# Nanobody changes at a helical face of the toxin RelE

The nanobody covered a largely helical face of the bacterial addiction module toxin RelE, where acidic side chains lay among exposed hydrophobic ones, including a tryptophan, an isoleucine and a methionine. All the structures and binding effects described here were computed, and none was measured.

Target sequence: MENVYKVELTRKARRNLNKIPQRITDNFWIWVEDVEMSGVRVARKTKSYHDEPLQGKRFGQRSIRLNQSYRAFYREKNNGVVELIEVLEINKHDY

Starting nanobody (VHH) sequence: DVQLQASGGGSVQAGGSLRLSCVASQNAKIGSVAGWYRQVPGSQRERVALISGAQTSYAGSVEGRFTISRDNAKNSIYLQMNNLKPEDSAVYYCRALIDEFYWGQGTQVTVSS

Predicted complex (target, then binder):
Amino acid sequence: MENVYKVELTRKARRNLNKIPQRITDNFWIWVEDVEMSGVRVARKTKSYHDEPLQGKRFGQRSIRLNQSYRAFYREKNNGVVELIEVLEINKHDY
Amino acid sequence: DVQLQASGGGSVQAGGSLRLSCVASQNAKIGSVAGWYRQVPGSQRERVALISGAQTSYAGSVEGRFTISRDNAKNSIYLQMNNLKPEDSAVYYCRALIDEFYWGQGTQVTVSS
Repeated sequence: MENVYKVELTRKARRNLNKIPQRITDNFWIWVEDVEMSGVRVARKTKSYHDEPLQGKRFGQRSIRLNQSYRAFYREKNNGVVELIEVLEINKHDY
Repeated sequence: DVQLQASGGGSVQAGGSLRLSCVASQNAKIGSVAGWYRQVPGSQRERVALISGAQTSYAGSVEGRFTISRDNAKNSIYLQMNNLKPEDSAVYYCRALIDEFYWGQGTQVTVSS
């Protein structure tokens, strides 16, 4: 599959971003910029994002790290769009 | 309704300077993330400078020569371009986060040797 440059956010992802500290949302928007300029396949090569595929209920999705505690979850849709599904703080009490 | 107006392009001799300005329309406040980009015909648009809050970053080809800045009171971002080289010739675009990212219209920079 060719590189994908277009990013769209779900309503849930937009609501998540409104509740998150600005330094974290700035990191999110910088990642969006990297995807729109170079494509998601190139952005995945940036090690600091820790872009990885997910399993289980999130099979077919991927995550990136915005810092130690926050992650953005996305998928590539068949119509050539990266869809940002949600942005969450990861709770370390979940085993 | 949201518009970004980029200006300040022109022709200069190599070694010269230009200052680009980008201002958002009324009712649209530029957020913490903004940048400057350039494109030559036949190539992909490249990011040359980014500002995020107080942090700045630059493409290697312009580091030390270009400076991005903002003036929140004027709802503007700027690109100071010093020691210009012919390879800096391009159409320059600003981009800024407001409620989403918006592009400005391009402004031509031409550097002659």

Residues are numbered sequentially along each chain, without an antibody numbering scheme. Each trial was compared with the reference, the best design up to that point, beginning with the starting nanobody.

## Arginine in place of Lys29

Arginine in place of the binder's Lys29, in CDR1, left predicted affinity about the same. Neither side chain held a lasting contact with RelE, and the swap preserved the positive charge. The reference kept lysine.

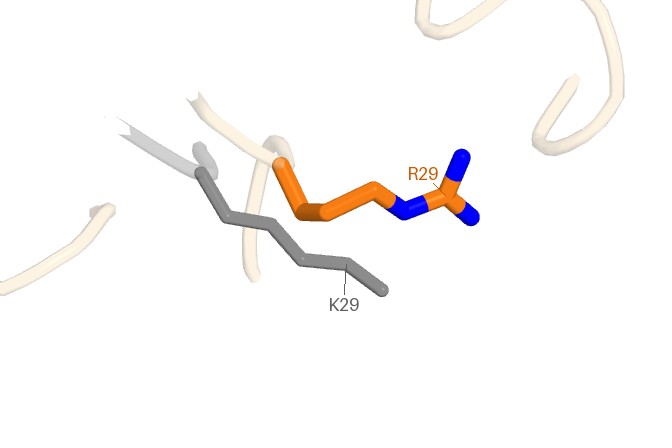
Arginine in place of Lys29, with the old side chain gray and the new one orange; target residues, blue in these close-ups, are too distant to appear here. These views use one predicted model apiece and draw its polar contacts as dashes; a bond that most other predictions lack is treated as absent in the text.

## Aspartate in place of Leu50

Aspartate in place of the binder's Leu50, in CDR2, was predicted to weaken binding. Leucine had rested against the target's Ile30, and the variant could not be placed reliably on RelE. A short, charged side chain probably made a poor cover for this hydrophobic spot, especially among acidic target residues. The change was dropped.

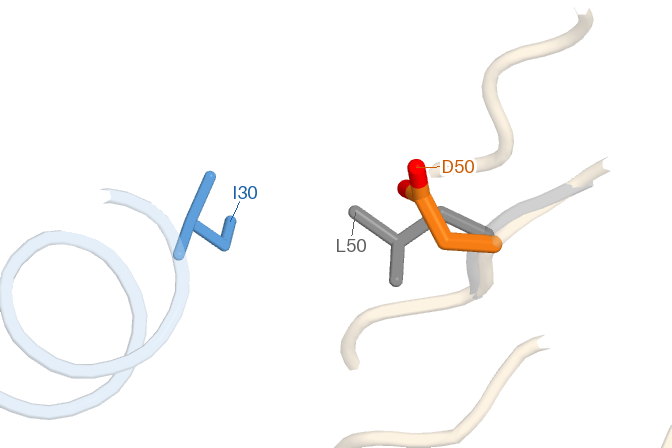
Aspartate in place of Leu50, laid onto the earlier design's pose beside the target's Ile30.

## Tyrosine in place of Phe101

With tyrosine in place of the binder's Phe101, in CDR3, predicted affinity hardly moved. Both rings lay against the target's Trp29 and Glu33, and the added hydroxyl formed a hydrogen bond to the backbone of that tryptophan. Meanwhile, the binder's Trp103 lost contact with the target's Met37, which may have offset the gain. Phenylalanine stayed.

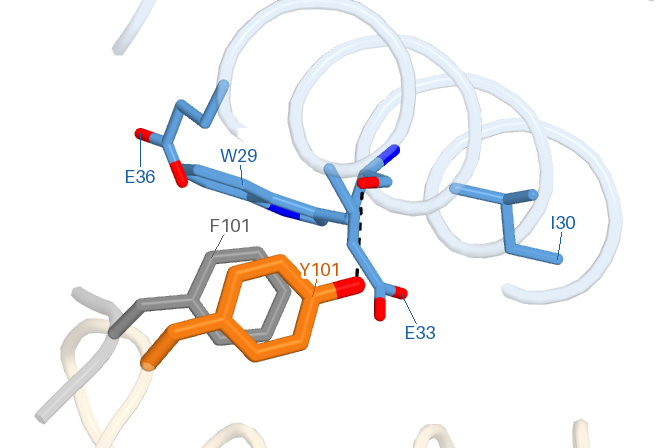
Tyrosine in place of Phe101, with the target's Trp29, Ile30, Glu33 and Glu36.

## Methionine in place of Ser32

Predicted affinity fell with methionine in place of the binder's Ser32, in CDR1. Serine had formed hydrogen bonds with the target's Gln22 and Asp26, whereas the variant's position on RelE was uncertain. Methionine is larger and has no hydroxyl, so it probably suited this polar site poorly. Serine was retained.

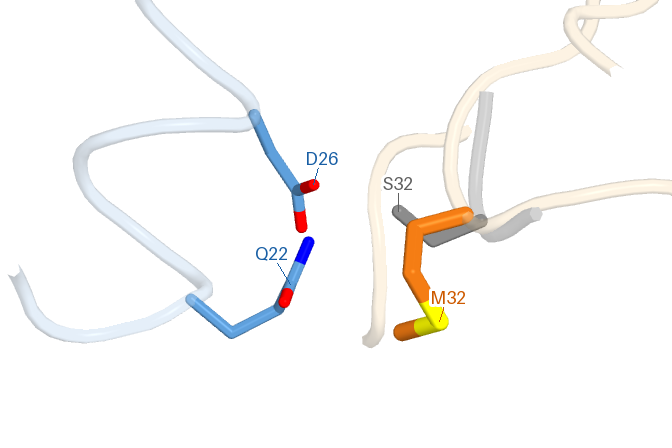
Methionine in place of Ser32, near the target's Gln22 and Asp26.

## Alanine in place of Ser52

Alanine in place of the binder's Ser52, in CDR2, was predicted to strengthen binding. Serine's hydrogen bond to the target's Asp26 gave way to a nonpolar contact with the target's Ile30, and the binder's Phe101 also reached the target's Val32. A hydrogen bond may be worth little when water can supply an equivalent one, and a snugger hydrophobic fit seems to have counted for more here. This variant became the reference.

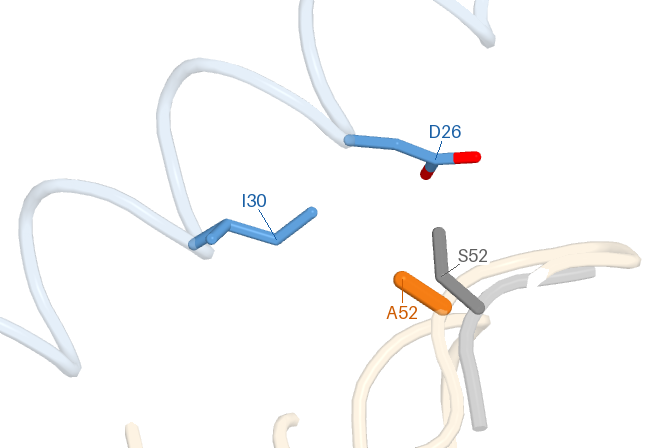
Alanine in place of Ser52, with the target's Asp26 and Ile30.

## Threonine in place of Ser57

Threonine in place of the binder's Ser57, in CDR2, made little difference to predicted affinity. Neither residue engaged RelE consistently, so the extra methyl group apparently had nothing on the target to press against. The change was not kept.

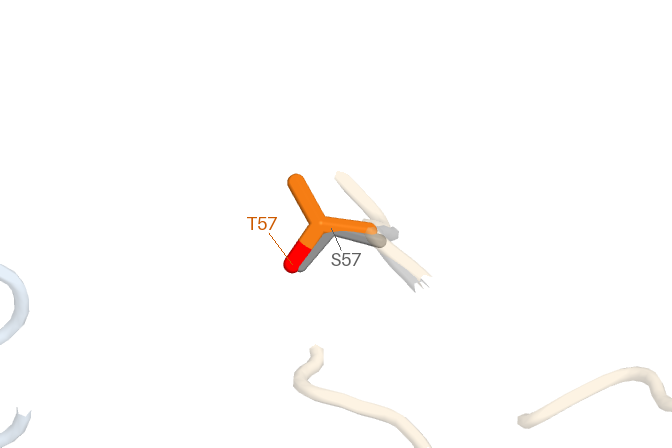
Threonine in place of Ser57, with no target residue close enough to be drawn.

## Arginine in place of Glu100

Predicted affinity rose with arginine in place of the binder's Glu100, in CDR3. The contacts did not explain this, since neither residue had a persistent partner on RelE. One possibility is that reversing the charge improved long-range attraction to the acidic face. The new reference carried both Ala52 and Arg100.

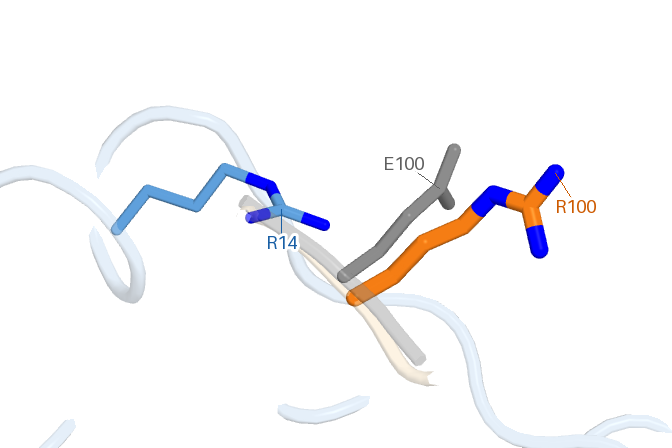
Arginine in place of Glu100, with the target's Arg14.

## Aspartate in place of Gln55

Predicted affinity was essentially unchanged by aspartate in place of the binder's Gln55, in CDR2. Glutamine had only grazed the target's Asn27, and the shorter aspartate made no regular contact. That marginal touch seems to have contributed little. The reference stayed as it was.

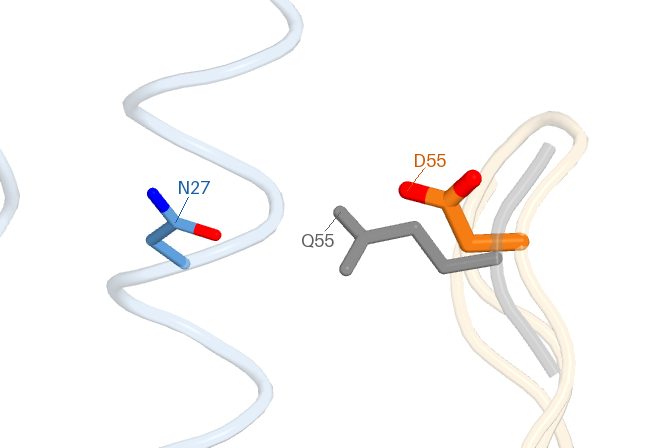
Aspartate in place of Gln55, near the target's Asn27.

## Leucine in place of Val33

Leucine in place of the binder's Val33, in CDR1, was predicted to weaken binding greatly. Valine had leaned on the target's Trp29, and leucine touched both that residue and the neighbouring Ile30. However, the binder's Ser32 lost its hydrogen bond to the target's Gln22, and the binder's Ala52 came away from the target's Ile30. The longer side chain probably crowded its neighbours out of position. Valine was kept.

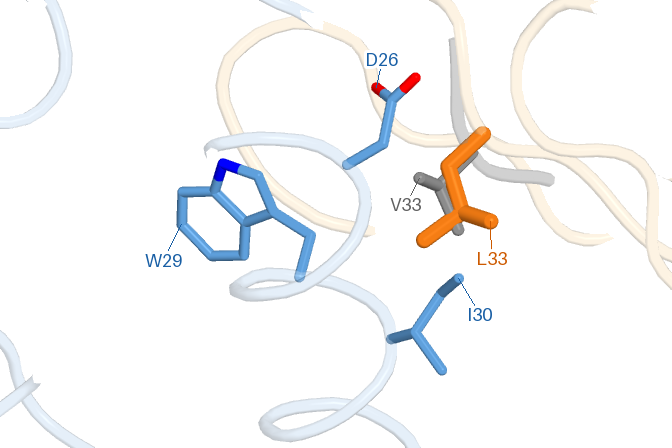
Leucine in place of Val33, with the target's Asp26, Trp29 and Ile30.

## Arginine in place of Lys29, alongside Ala52 and Arg100

On the updated reference, arginine in place of the binder's Lys29 had no clear effect on predicted affinity. Both side chains again stayed clear of RelE, and lysine remained.

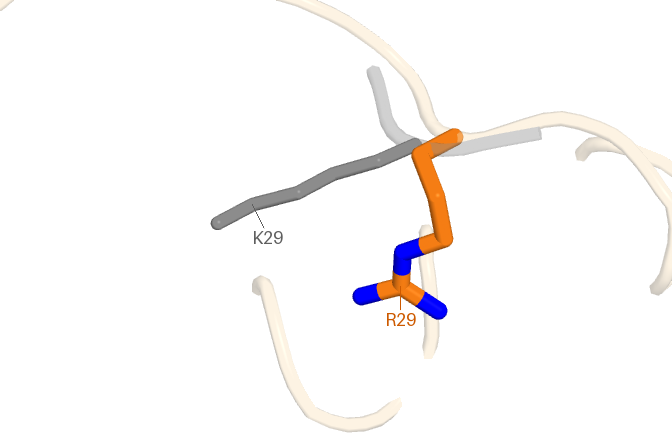
Arginine in place of Lys29, with no target residue near enough to show.

## Threonine in place of Ser57, alongside Ala52 and Arg100

Predicted affinity held roughly level when threonine was tried again in place of the binder's Ser57. The position still lacked a stable partner on the target, and the change was set aside.

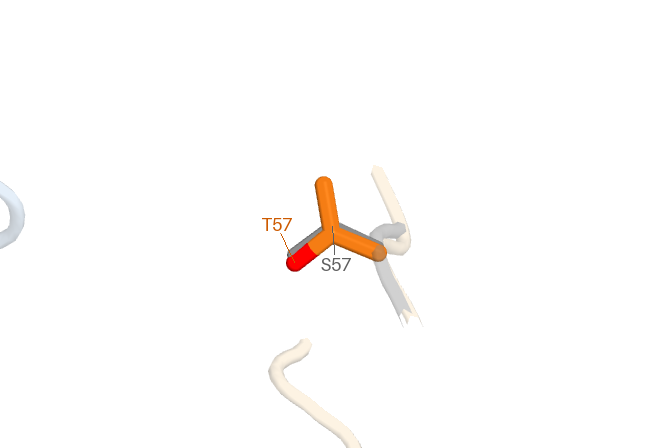
Threonine in place of Ser57, with no target residue within drawing range.

## Lysine in place of Ser32

With lysine in place of the binder's Ser32, predicted affinity decreased sharply. Serine had been hydrogen bonded to the target's Gln22 and Asp26, and no dependable binding arrangement emerged for the variant. Lysine could in principle pair with an aspartate, but this result and the earlier methionine suggest that a long side chain did not fit, whatever its charge. Serine stayed in the reference.

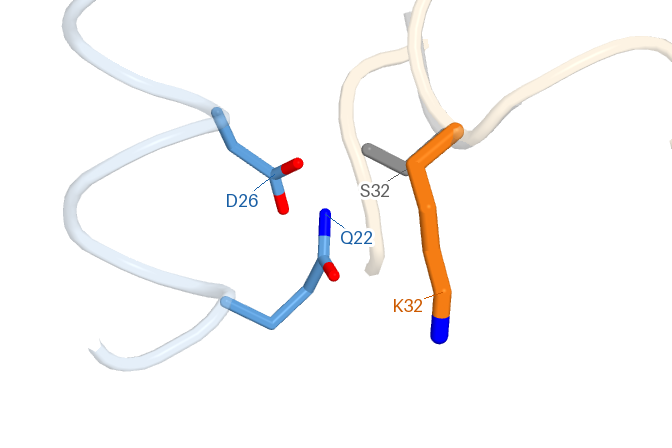
Lysine in place of Ser32, beside the target's Gln22 and Asp26.

## Glutamate in place of Leu97

Glutamate in place of the binder's Leu97, in CDR3, brought a large fall in predicted affinity. Like leucine, it lay against the target's Trp29, but the binder's Leu50 lost its hold on the target's Ile30. A carboxylate was probably a poor substitute for leucine's nonpolar surface beside an aromatic ring on an acidic face. The change was discarded.

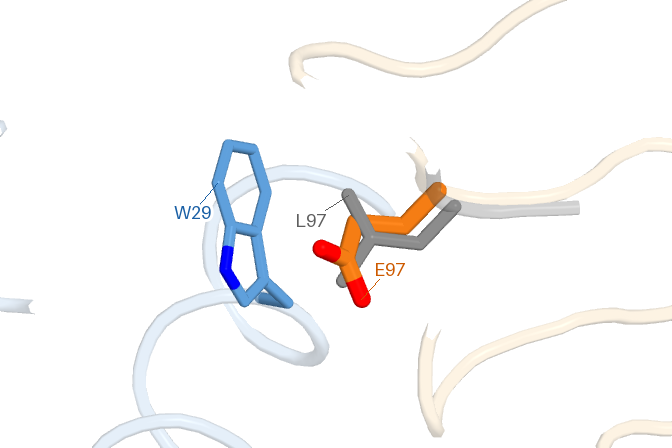
Glutamate in place of Leu97, against the target's Trp29.

## Lysine, methionine, aspartate and threonine at positions 31, 50, 55 and 57

This trial put lysine in place of the binder's Gly31, methionine in place of Leu50, aspartate in place of Gln55 and threonine in place of Ser57, and predicted affinity increased.

In CDR2, Met50 lay along the target's Glu33, whereas leucine had met the target's Ile30. The binder's Asp55 gave up glutamine's faint touch on the target's Asn27, and positions 31 (CDR1) and 57 had no sustained contact before or after. Elsewhere, the binder's Ala52 settled against the target's Asp26, and the binder's Ser32 still touched the target's Gln22 but no longer formed a hydrogen bond with it.

Asp55 and Thr57 had each been about neutral alone, but Lys31 and Met50 were never tried separately, so the gain could not be assigned to any single change. All four entered the reference.

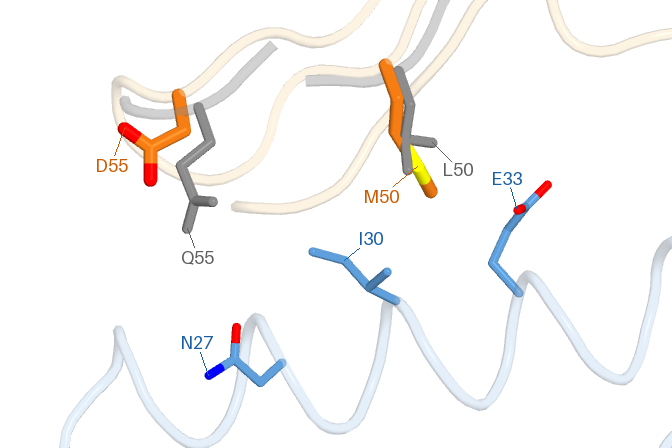
Methionine in place of Leu50 and aspartate in place of Gln55, with the target's Asn27, Ile30 and Glu33.

## Methionine in place of Ser32, on the updated reference

Methionine in place of the binder's Ser32 was this time predicted to weaken binding severely. Serine had been touching the target's Gln22 and hydrogen bonding to its Asp26, and the variant again lacked a well-defined placement. The site still appeared to need a small polar residue, and serine was kept.

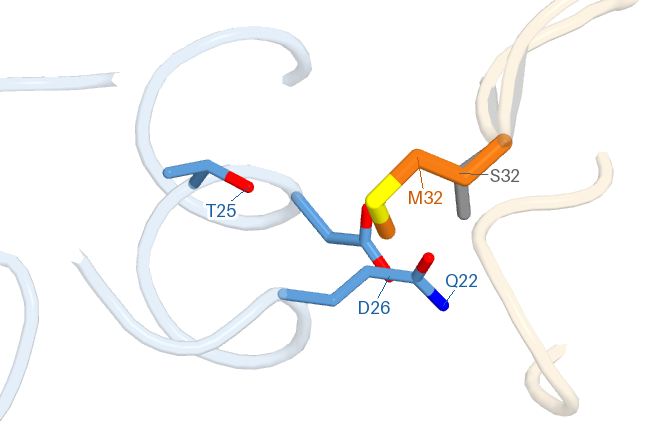
Methionine in place of Ser32, laid onto the earlier design's pose with the target's Gln22, Thr25 and Asp26.

## Isoleucine in place of Leu97

Predicted affinity fell steeply with isoleucine in place of the binder's Leu97. Contact with the target's Trp29 survived, but the binder's Arg95 lost its salt bridge to the target's Glu33. Isoleucine branches closer to the backbone, which may have shifted CDR3. Taken with the glutamate trial, this suggests that leucine's shape mattered as well as its hydrophobicity. Leucine stayed.

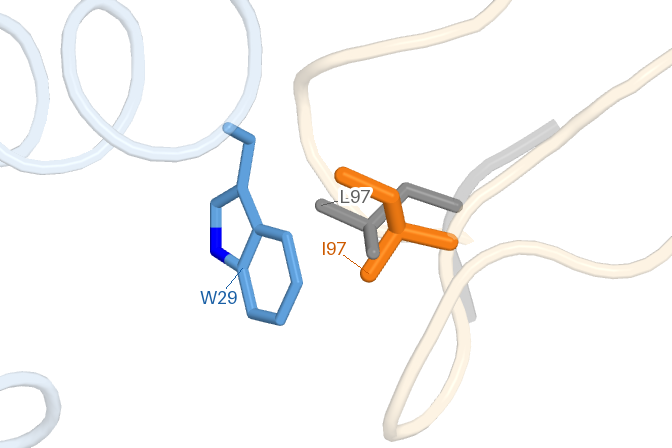
Isoleucine in place of Leu97, beside the target's Trp29.

## Asparagine in place of Gly53

Asparagine in place of the binder's Gly53, in CDR2, was predicted to weaken binding. Glycine had brushed the target's Gln22 and Asp26, while asparagine brushed only the latter. The binder's Ser32, Val33 and Ala52 also lost close contact with the target's Gln22, Trp29 and Asp26, respectively. Adding a side chain probably held CDR1 and CDR2 away from the helix, and the change was not adopted.

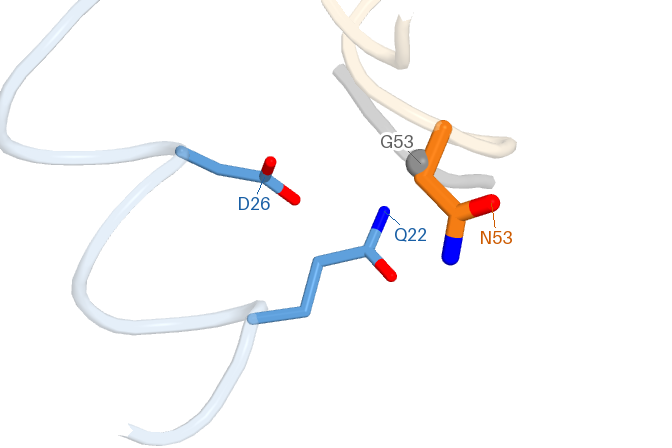
Asparagine in place of Gly53, with the target's Gln22 and Asp26.

## The best design

The best design carried Lys31, Met50, Ala52, Asp55, Thr57 and Arg100. Its predicted affinity was far higher than that of the starting nanobody, and its interface was modelled with confidence.

Final sequence: DVQLQASGGGSVQAGGSLRLSCVASQNAKIKSVAGWYRQVPGSQRERVAMIAGADTTYAGSVEGRFTISRDNAKNSIYLQMNNLKPEDSAVYYCRALIDRFYWGQGTQVTVSS

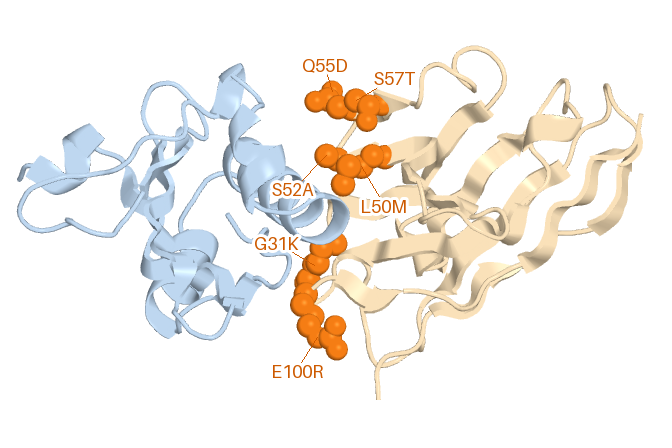
The whole final complex, with the target pale blue, the binder pale orange and the side chains that differ from the start as orange spheres.

## What the predictions favored on this face of RelE

The predictions favored nonpolar cover for the target's Trp29, supplied by the binder's Val33, Leu97 and Phe101. Valine and leucine seemed to need their particular shapes, while position 101 accepted either phenylalanine or tyrosine. The binder's framework residues Tyr37 and Trp103 covered the target's Met37.

The target's acidic residues were met by positive charges and hydrogen bond donors. The binder's Arg47 formed salt bridges with the target's Glu33 and Asp34, and its Arg95 with the target's Glu33 and Glu36. The binder's Tyr37 also hydrogen bonded to that Glu33, and the backbone of its Asp99 to the target's Arg14. None of these binder positions was varied, so their importance rested on the modelled contacts alone.

Near the target's Gln22 and Asp26, the predictions favored small binder residues: serine at 32, alanine at 52 and glycine at 53. They also preferred arginine to glutamate at 100 and accommodated leucine or methionine at 50. They disfavored long side chains at 32, extra bulk at 33 or 53, acidic residues at 50 or 97, and isoleucine at 97.